A nanobody against a winged helix-turn-helix protein

The target is a winged helix-turn-helix domain-containing protein from Streptomycetaceae.

Target sequence: MIMRTEVLGHIRTLGLPISARNLFDLLTEVQQAGGAIPESQQELAATLKTSPSVLSRAMRRLCELNIVLRTTRYKYTLHPLVAGYETENDMETAISDALQQIADGELPPIAAQPPTKRHLAAVS

Starting nanobody, numbered sequentially along its chain: QVQLQESGGGLVQAGGSLRLSCAVSGSIFHILMMDWYRQAPGKQRELVASLSSNGYKTYADSVKGRFTITRDNAKNTVYLQMNSLKPEDTAVYYCHAVVGYDEDDDDPEDYWGQGTQVTVSS

The two are predicted to dock like this:
């Protein structure tokens, strides 16, 4: 599985609390190619040995930064610019498509800056 | 309690356009997703378009390029712009919302509108 090193470096600058960082690391490990997360939130919480509410808050933090996207009531995907791919060609195609979707307003960009304590809820 | 109210349905000729609206009202809540579904007589309800709270949009293949989902956060309203309508788009269209009502959103609920009829004549 191939992942972009630049975007992973950027994510390290976003000030994730430890629970969200642990969840992110698990998601990169369990993802299918293209970022889909097959595990349920219950399964993820069990793996991390944490409560459902701690898991849910960690997931919400990743969604607020657009590192993770909600796709259904219970399902999530890693953002296409974060996700892992089988080959460099698959990754290059997915990045090009994602950049076009961002330009078209159909995919939100990954957060550019860490939130400050006063501005954690400022983005809508 | 959350309530969804659709509007904007009606009769239109093939090739025409309609805009559906769905207004959300009720108790204080976090809207996690807003979706449009449709159901033709004798068929199963199918997902048409989806919009996450952060702006991620998806569409059924049958409507991609013709339908656009948007949201006005100030009005708590989601729209479905339907262009290049075909007779096979005839259905009752339902608004659907996924709602979290605490800080954790760890048990989201879903709500459905009553539906609005769209009829596309040839």
């Amino acid at each position: 599985m191939i992942m972009r090193t630049e975007v992973l470096g950027h994510i390290r600058t976003l000030g994730l609390p430890i629970s969200a960082r642990n969840l992110f690391d698990l998601l990169t490990e369990v993802q299918q190619a293209g970022g889909a997360i097959p595990e349920s939130q219950q399964e993820l919480a069990a793996t991390l040995k944490t409560s459902p509410s701690v898991l849910s808050r960690a997931m919400r933090r990743l969604c607020e930064l657009n590192i993770v996207l909600r796709t259904t009531r219970y399902k999530y995907t890693l953002h296409p610019l974060v996700a892992g791919y089988e080959t460099e060609n698959d990754m290059e195609t997915a990045i090009s498509d994602a950049l076009q979707q961002i330009a078209d307003g159909e995919l939100p960009p990954i957060a550019a800056q860490p939130p400050t304590k006063r501005h954690l809820a400022a983005v809508s | 309690q959350v309530q969804l109210q659709e509007s904007g349905g009606g009769l239109v000729q093939a090739g025409g356009s309609l805009r559906l609206s769905c207004a959300v009202s009720g108790s204080i809540f976090h809207i996690l997703m807003m979706d449009w579904y449709r159901q033709a007589p004798g068929k199963q309800r199918e997902l048409v378009a989806s919009l996450s709270s952060n702006g991620y949009k998806t569409y059924a293949d049958s409507v991609k390029g013709r339908f656009t989902i948007t949201r006005d956060n100030a009005k708590n309203t989601v729209y479905l712009q339907m262009n290049s309508l075909k007779p096979e788009d005839t259905a009752v269209y339902y608004c659907h919302a996924v709602v979290g009502y605490d800080e954790d959103d760890d048990d989201p609920e879903d709500y459905w509108g009553q539906g609005t009829q769209v009829t596309v004549s040839s």

All structures and outcomes here are computed predictions, untested by experiment.

The first mutant, with threonine in place of Asn54 and aspartate in place of Glu103, is predicted to perform worse than the reference (the best design so far, initially the starting nanobody). Thr54 in CDR2 gains a hydrogen bond to target Asn66, and Asp103 in CDR3 forms salt bridges with target Arg57 and Arg60. However, binder Asp104 and Asp106 lose backbone hydrogen bonds to target Ser56, which may offset those gains.

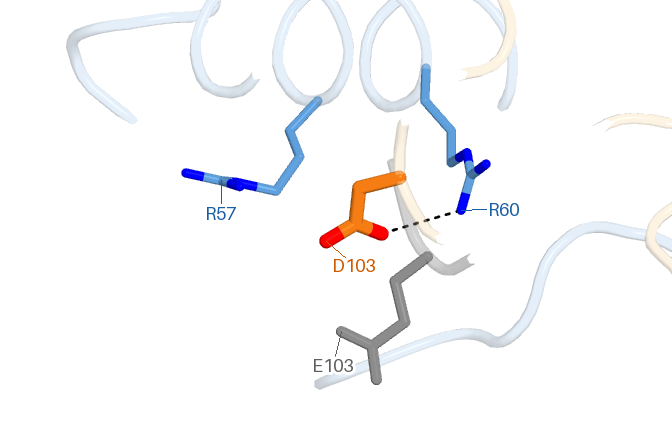
Aspartate (new, orange) in place of Glu103 (old, gray), with target Arg57 and Arg60 (blue). Here and below, any dashes link polar atoms that lie close in one sampled model; the text counts only contacts that most of the models share.

With arginine in place of Tyr59 and glutamate in place of Pro108, the binder's predicted affinity increases. In CDR2, Arg59 forms a salt bridge with target Glu106, which the tyrosine only grazes. In CDR3, Glu108 keeps a backbone hydrogen bond to target Arg73 and trades contact with target Tyr74 for a salt bridge to Arg70. Either charge pairing could explain the gain, and this mutant becomes the reference.

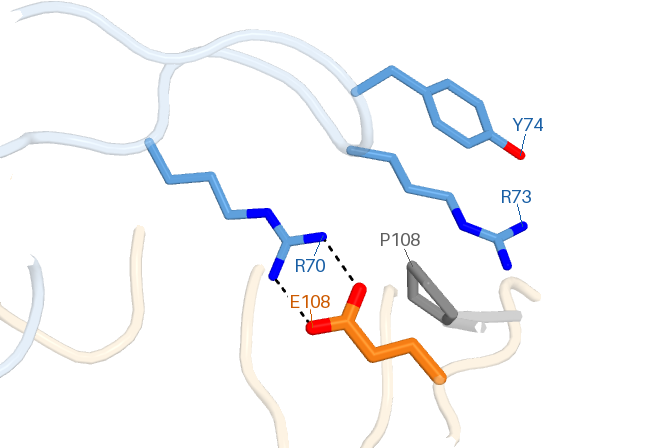
Glutamate in place of binder Pro108, with target Arg70, Arg73 and Tyr74.

According to the model, proline in place of Leu32 with leucine in place of Asp110 likely diminishes binding greatly. Leu32 in CDR1 has little contact to lose, though proline could alter its loop. Leu110 still lies against target Arg73 but cannot keep the salt bridge, and binder Glu108 loses its backbone hydrogen bond to the same arginine.

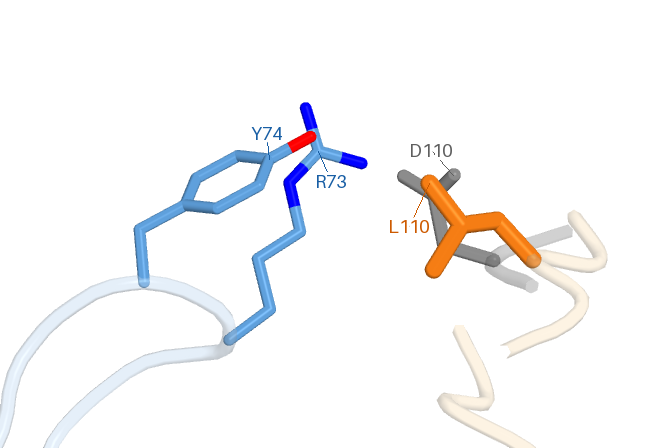
Leucine in place of Asp110, with target Arg73 and Tyr74.

For tryptophan in place of Gly55 and serine in place of Glu108, modelled binding deteriorates sharply. Ser108 hydrogen-bonds to target Arg73 but gives up the salt bridge to Arg70. Trp55 finds no stable partner, and the pose shifts, separating binder Tyr56 from target Leu107 and Pro108. There may be too little room for an indole where glycine skirts this target loop.

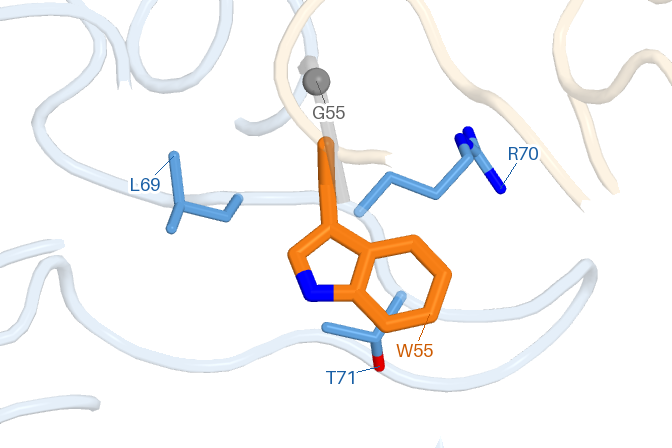
Tryptophan in place of Gly55, with target Leu69, Arg70 and Thr71 and the old binder superimposed on the new pose.

A mutant with aspartate in place of Tyr56 and leucine in place of Arg59 is expected to bind far more loosely. It cannot be placed reliably, so only the old contacts offer clues. Tyr56 rests on target Leu69, Leu107 and Pro108, a nonpolar patch that should suit a carboxylate poorly, while leucine cannot reproduce the salt bridge to target Glu106.

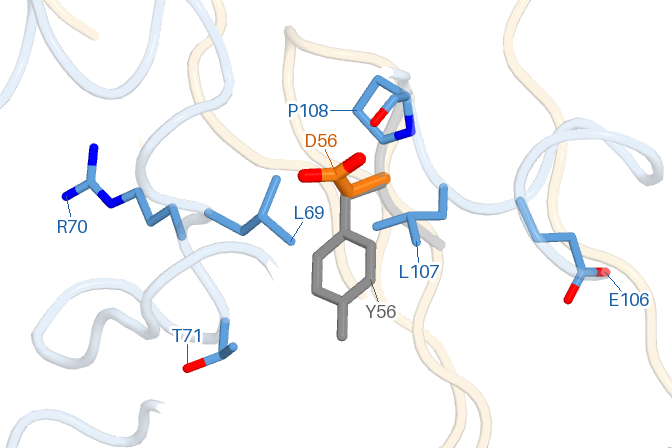
Aspartate in place of Tyr56, superimposed on the earlier pose, with target Leu69, Glu106, Leu107 and Pro108.

With alanine in place of Gly55 and glycine in place of Tyr56, the binder is predicted to perform far worse, again without a dependable pose. Taking the ring off the nonpolar patch is a plausible cause, although losing glycine's backbone freedom at position 55 may also matter.

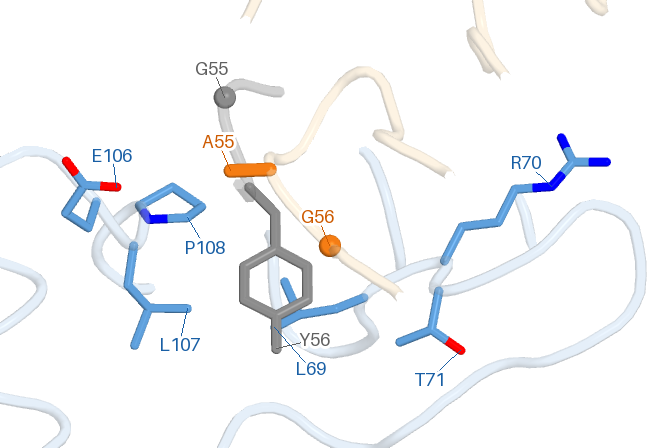
Glycine in place of Tyr56 and alanine in place of Gly55, with target Leu69, Leu107 and Pro108.

With tryptophan in place of Asn54 and methionine in place of Glu103, computed affinity falls steeply. In the reference, Asn54 hydrogen-bonds to target Asn66 and the backbone of Cys63, and Glu103 has a backbone hydrogen bond to target Arg60. A bulky ring may not fit the asparagine's polar site, but the mutant's pose is too uncertain to tell.

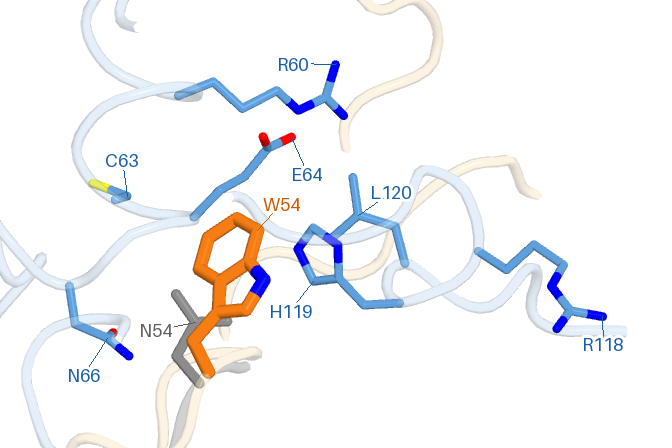
Tryptophan in place of Asn54, with target Cys63, Glu64 and Asn66.

The model suggests that asparagine in place of Arg59 with histidine in place of Glu108 greatly weakens binding. The salt bridges to target Glu106 and Arg70 disappear, and His108 lies against target Arg73 and Tyr74 instead. The pose shifts and binder Lys57 loses its backbone pairing with target Glu106, suggesting that the charge pairs help position the nanobody.

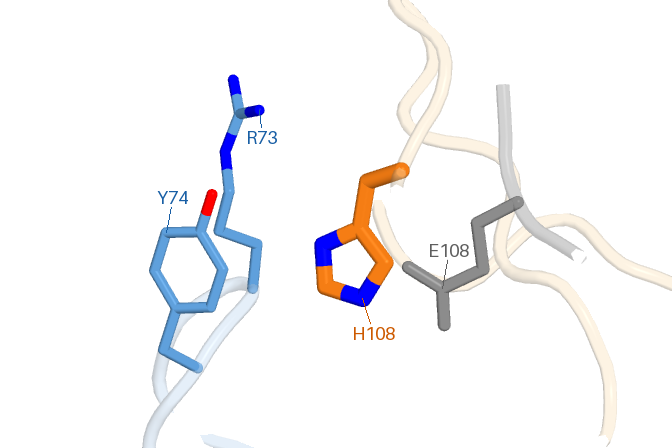
Histidine in place of Glu108, with target Arg73 and Tyr74 and the old binder superimposed on the new pose.

For lysine in place of Asn54 and isoleucine in place of Asp102, predicted binding deteriorates. Lys54 touches target Glu64 and bonds to its backbone, perhaps a poor exchange for the hydrogen bonds to target Cys63 and Asn66. Position 102 loses only a marginal contact with target Arg60.

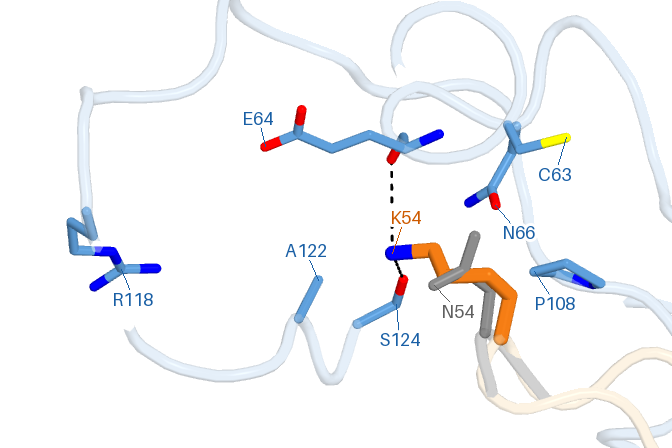
Lysine in place of Asn54, with target Cys63, Glu64 and Asn66.

A mutant with leucine in place of Met33 and leucine in place of Gly100 is expected to bind more tightly, and becomes the reference. Leu33 in CDR1 stays against target Arg70 and Thr72 but releases Thr71. Leu100 in CDR3 reaches target Arg60, where glycine has no lasting contact, plausibly covering the arginine's aliphatic stem. Binder Asp106 also gains contacts with target Ser53 and Arg57, while binder Glu103 loses its backbone hydrogen bond. Neither leucine can be credited alone.

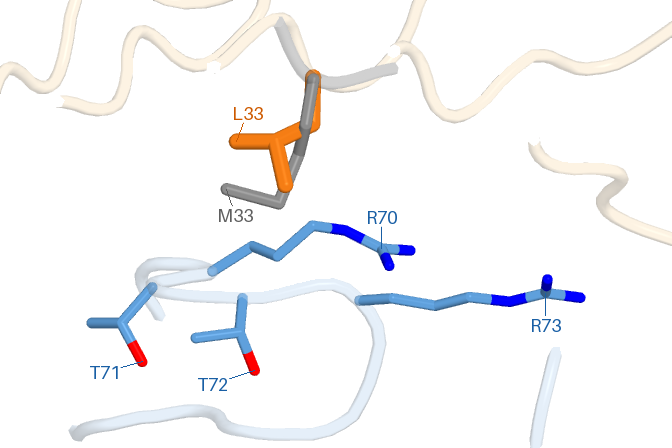
Leucine in place of Met33, with target Arg70, Thr71 and Thr72.

With glutamate in place of Leu33 and lysine in place of Asp110, the binder is predicted to perform far worse, and no reliable pose emerges. Lysine would turn attraction to target Arg73 into repulsion, and glutamate would put a charge where a nonpolar side chain meets the target's strand.

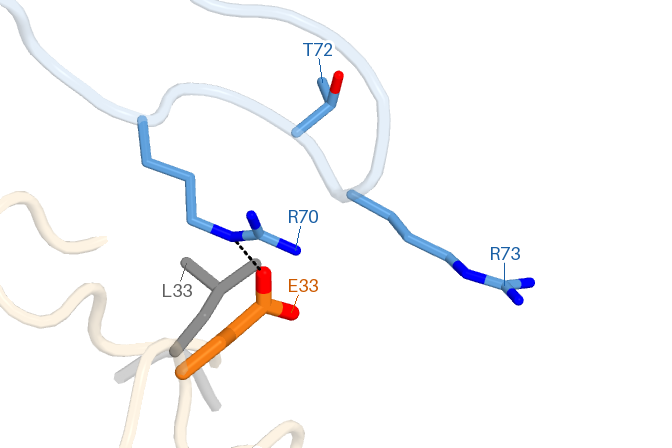
Glutamate in place of Leu33, with target Arg70, Thr72 and Arg73.

With tyrosine in place of Ser50 and glutamine in place of Asp106, modelled affinity drops markedly. Tyr50 gains a hydrogen bond to the backbone of target Arg70 and leans on Thr71, but binder Leu33 leaves target Thr72. Gln106 hydrogen-bonds to target Arg60 yet lacks the aspartate's salt bridges to Arg57 and Arg60, a likely cost on this basic helix.

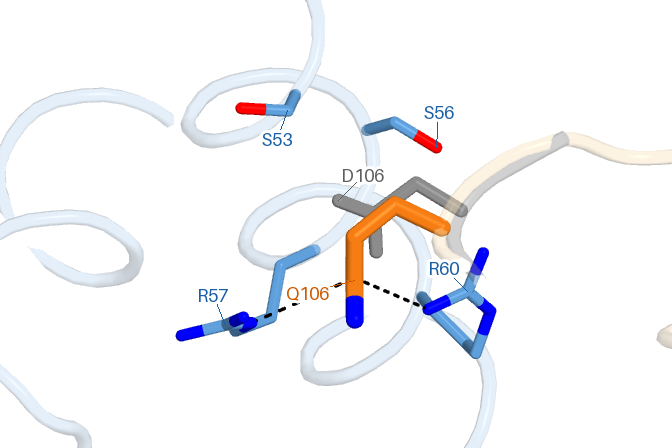
Glutamine in place of Asp106, with target Ser53, Arg57 and Arg60.

By the model's account, tyrosine in place of Asn54 with valine in place of Glu108 likely diminishes binding severely. Tyr54 settles against target Cys63 and Glu64, and Val108 against target Arg73. This packing apparently cannot replace the hydrogen bond to target Asn66 and the salt bridge to Arg70. Binder Asp106 also loses hold of target Ser53 and Arg57.

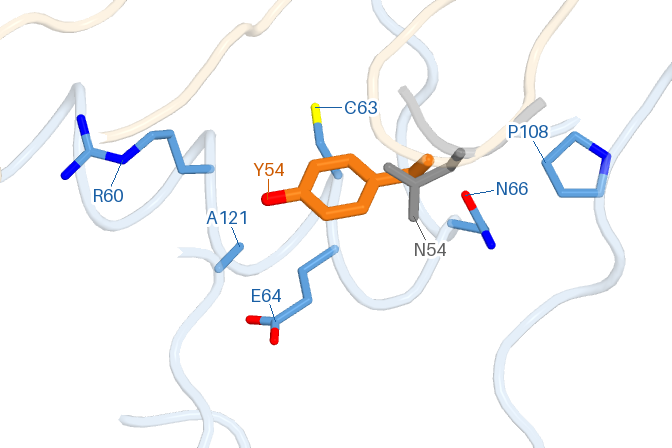
Tyrosine in place of Asn54, with target Cys63, Glu64 and Asn66.

For glutamate in place of His30 and threonine in place of Asn54, predicted binding improves, and both edits enter the reference. Thr54 keeps the hydrogen bond to target Asn66 and adds packing against it, as a hydroxyl beside a methyl group allows. His30 has no regular partner, whereas Glu30 approaches the like charge of target Glu64, which does not explain a gain. Threonine also appears in the weaker first mutant, so any benefit from it remains an inference.

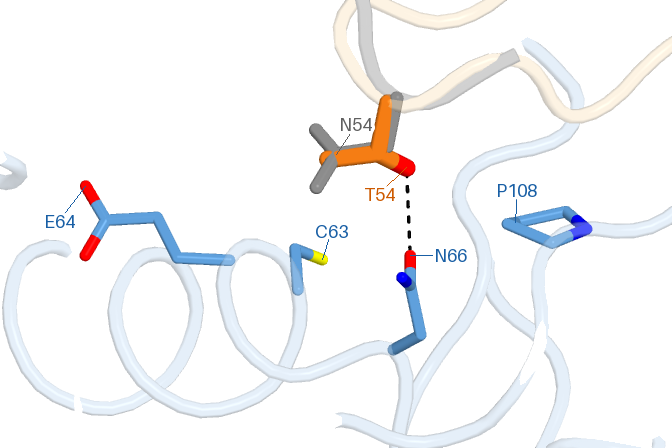
Threonine in place of Asn54, with target Cys63, Glu64 and Asn66.

A mutant with tyrosine in place of Ser52 and leucine in place of Gly55 is expected to bind far more loosely, and its placement is uncertain. Ser52 only brushes target Arg70, as Gly55 does the loop around target Glu106. Larger side chains may crowd CDR2 away from the surface.

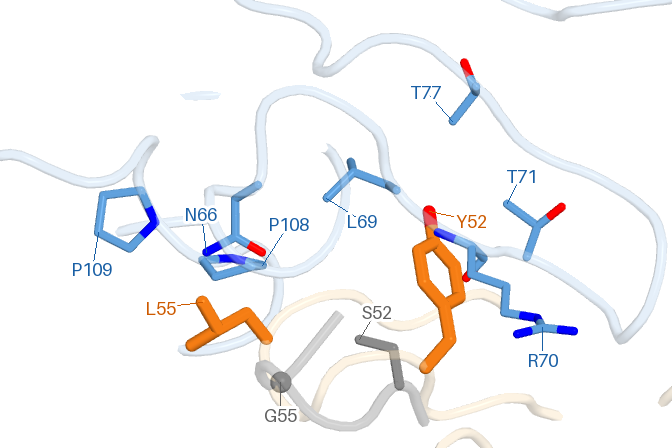
Leucine in place of Gly55 and tyrosine in place of Ser52, superimposed on the earlier pose, with target Leu69, Arg70 and Pro108.

With tyrosine in place of Arg59 and aspartate in place of Glu103, the binder is predicted to perform worse than the reference. Restoring the tyrosine removes the salt bridge to target Glu106, the likelier cause, since position 103 merely goes from no persistent contact to a glancing one with target Arg57.

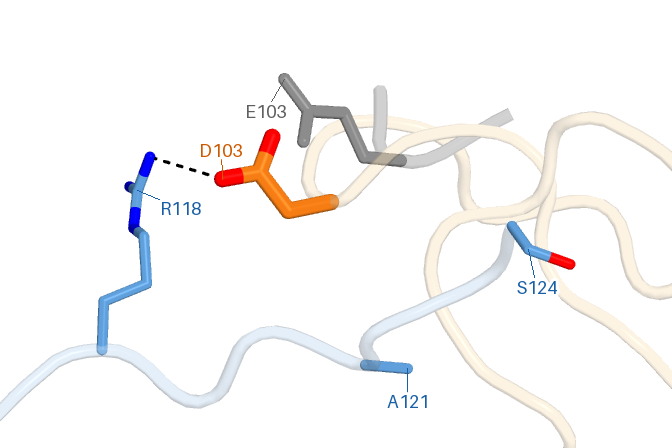
Aspartate in place of Glu103, with target Arg118, Ala121 and Ser124.

The best design overall carries Glu30, Leu33, Thr54, Arg59, Leu100 and Glu108. It is predicted to bind far better than the starting nanobody, with a confidently modelled interface.

Its sequence: QVQLQESGGGLVQAGGSLRLSCAVSGSIFEILLMDWYRQAPGKQRELVASLSSTGYKTRADSVKGRFTITRDNAKNTVYLQMNSLKPEDTAVYYCHAVVLYDEDDDDEEDYWGQGTQVTVSS

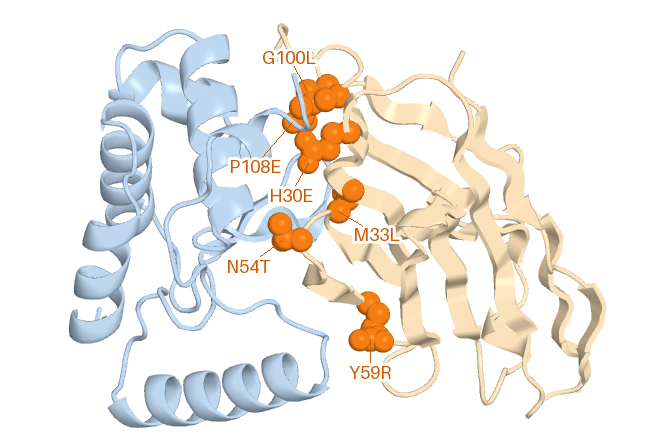
The whole final complex, with the target pale blue, the binder pale orange and side chains that differ from the start as orange spheres.

Against this target, the predictions favor an acidic CDR3 matched to the target's arginines: binder Asp106 with Arg57 and Arg60, Glu108 with Arg70, and Asp110 with Arg73. Nonpolar side chains supplement these pairs, with binder Leu33, Val98 and Leu100 against target Thr72, Arg73 and Arg60, respectively. In CDR2, the predictions favor Tyr56 on the patch formed by target Leu69, Leu107 and Pro108, a small hydrogen-bonding residue at position 54 for target Asn66, and Arg59 together with the Lys57 backbone for target Glu106.

They disfavor neutralizing or reversing the paired charges, removing the Tyr56 ring, placing an acid at binder position 33, and adding bulk at binder positions 50, 52, 54 and 55. Because every mutant combines edits, each single-position preference is inferred.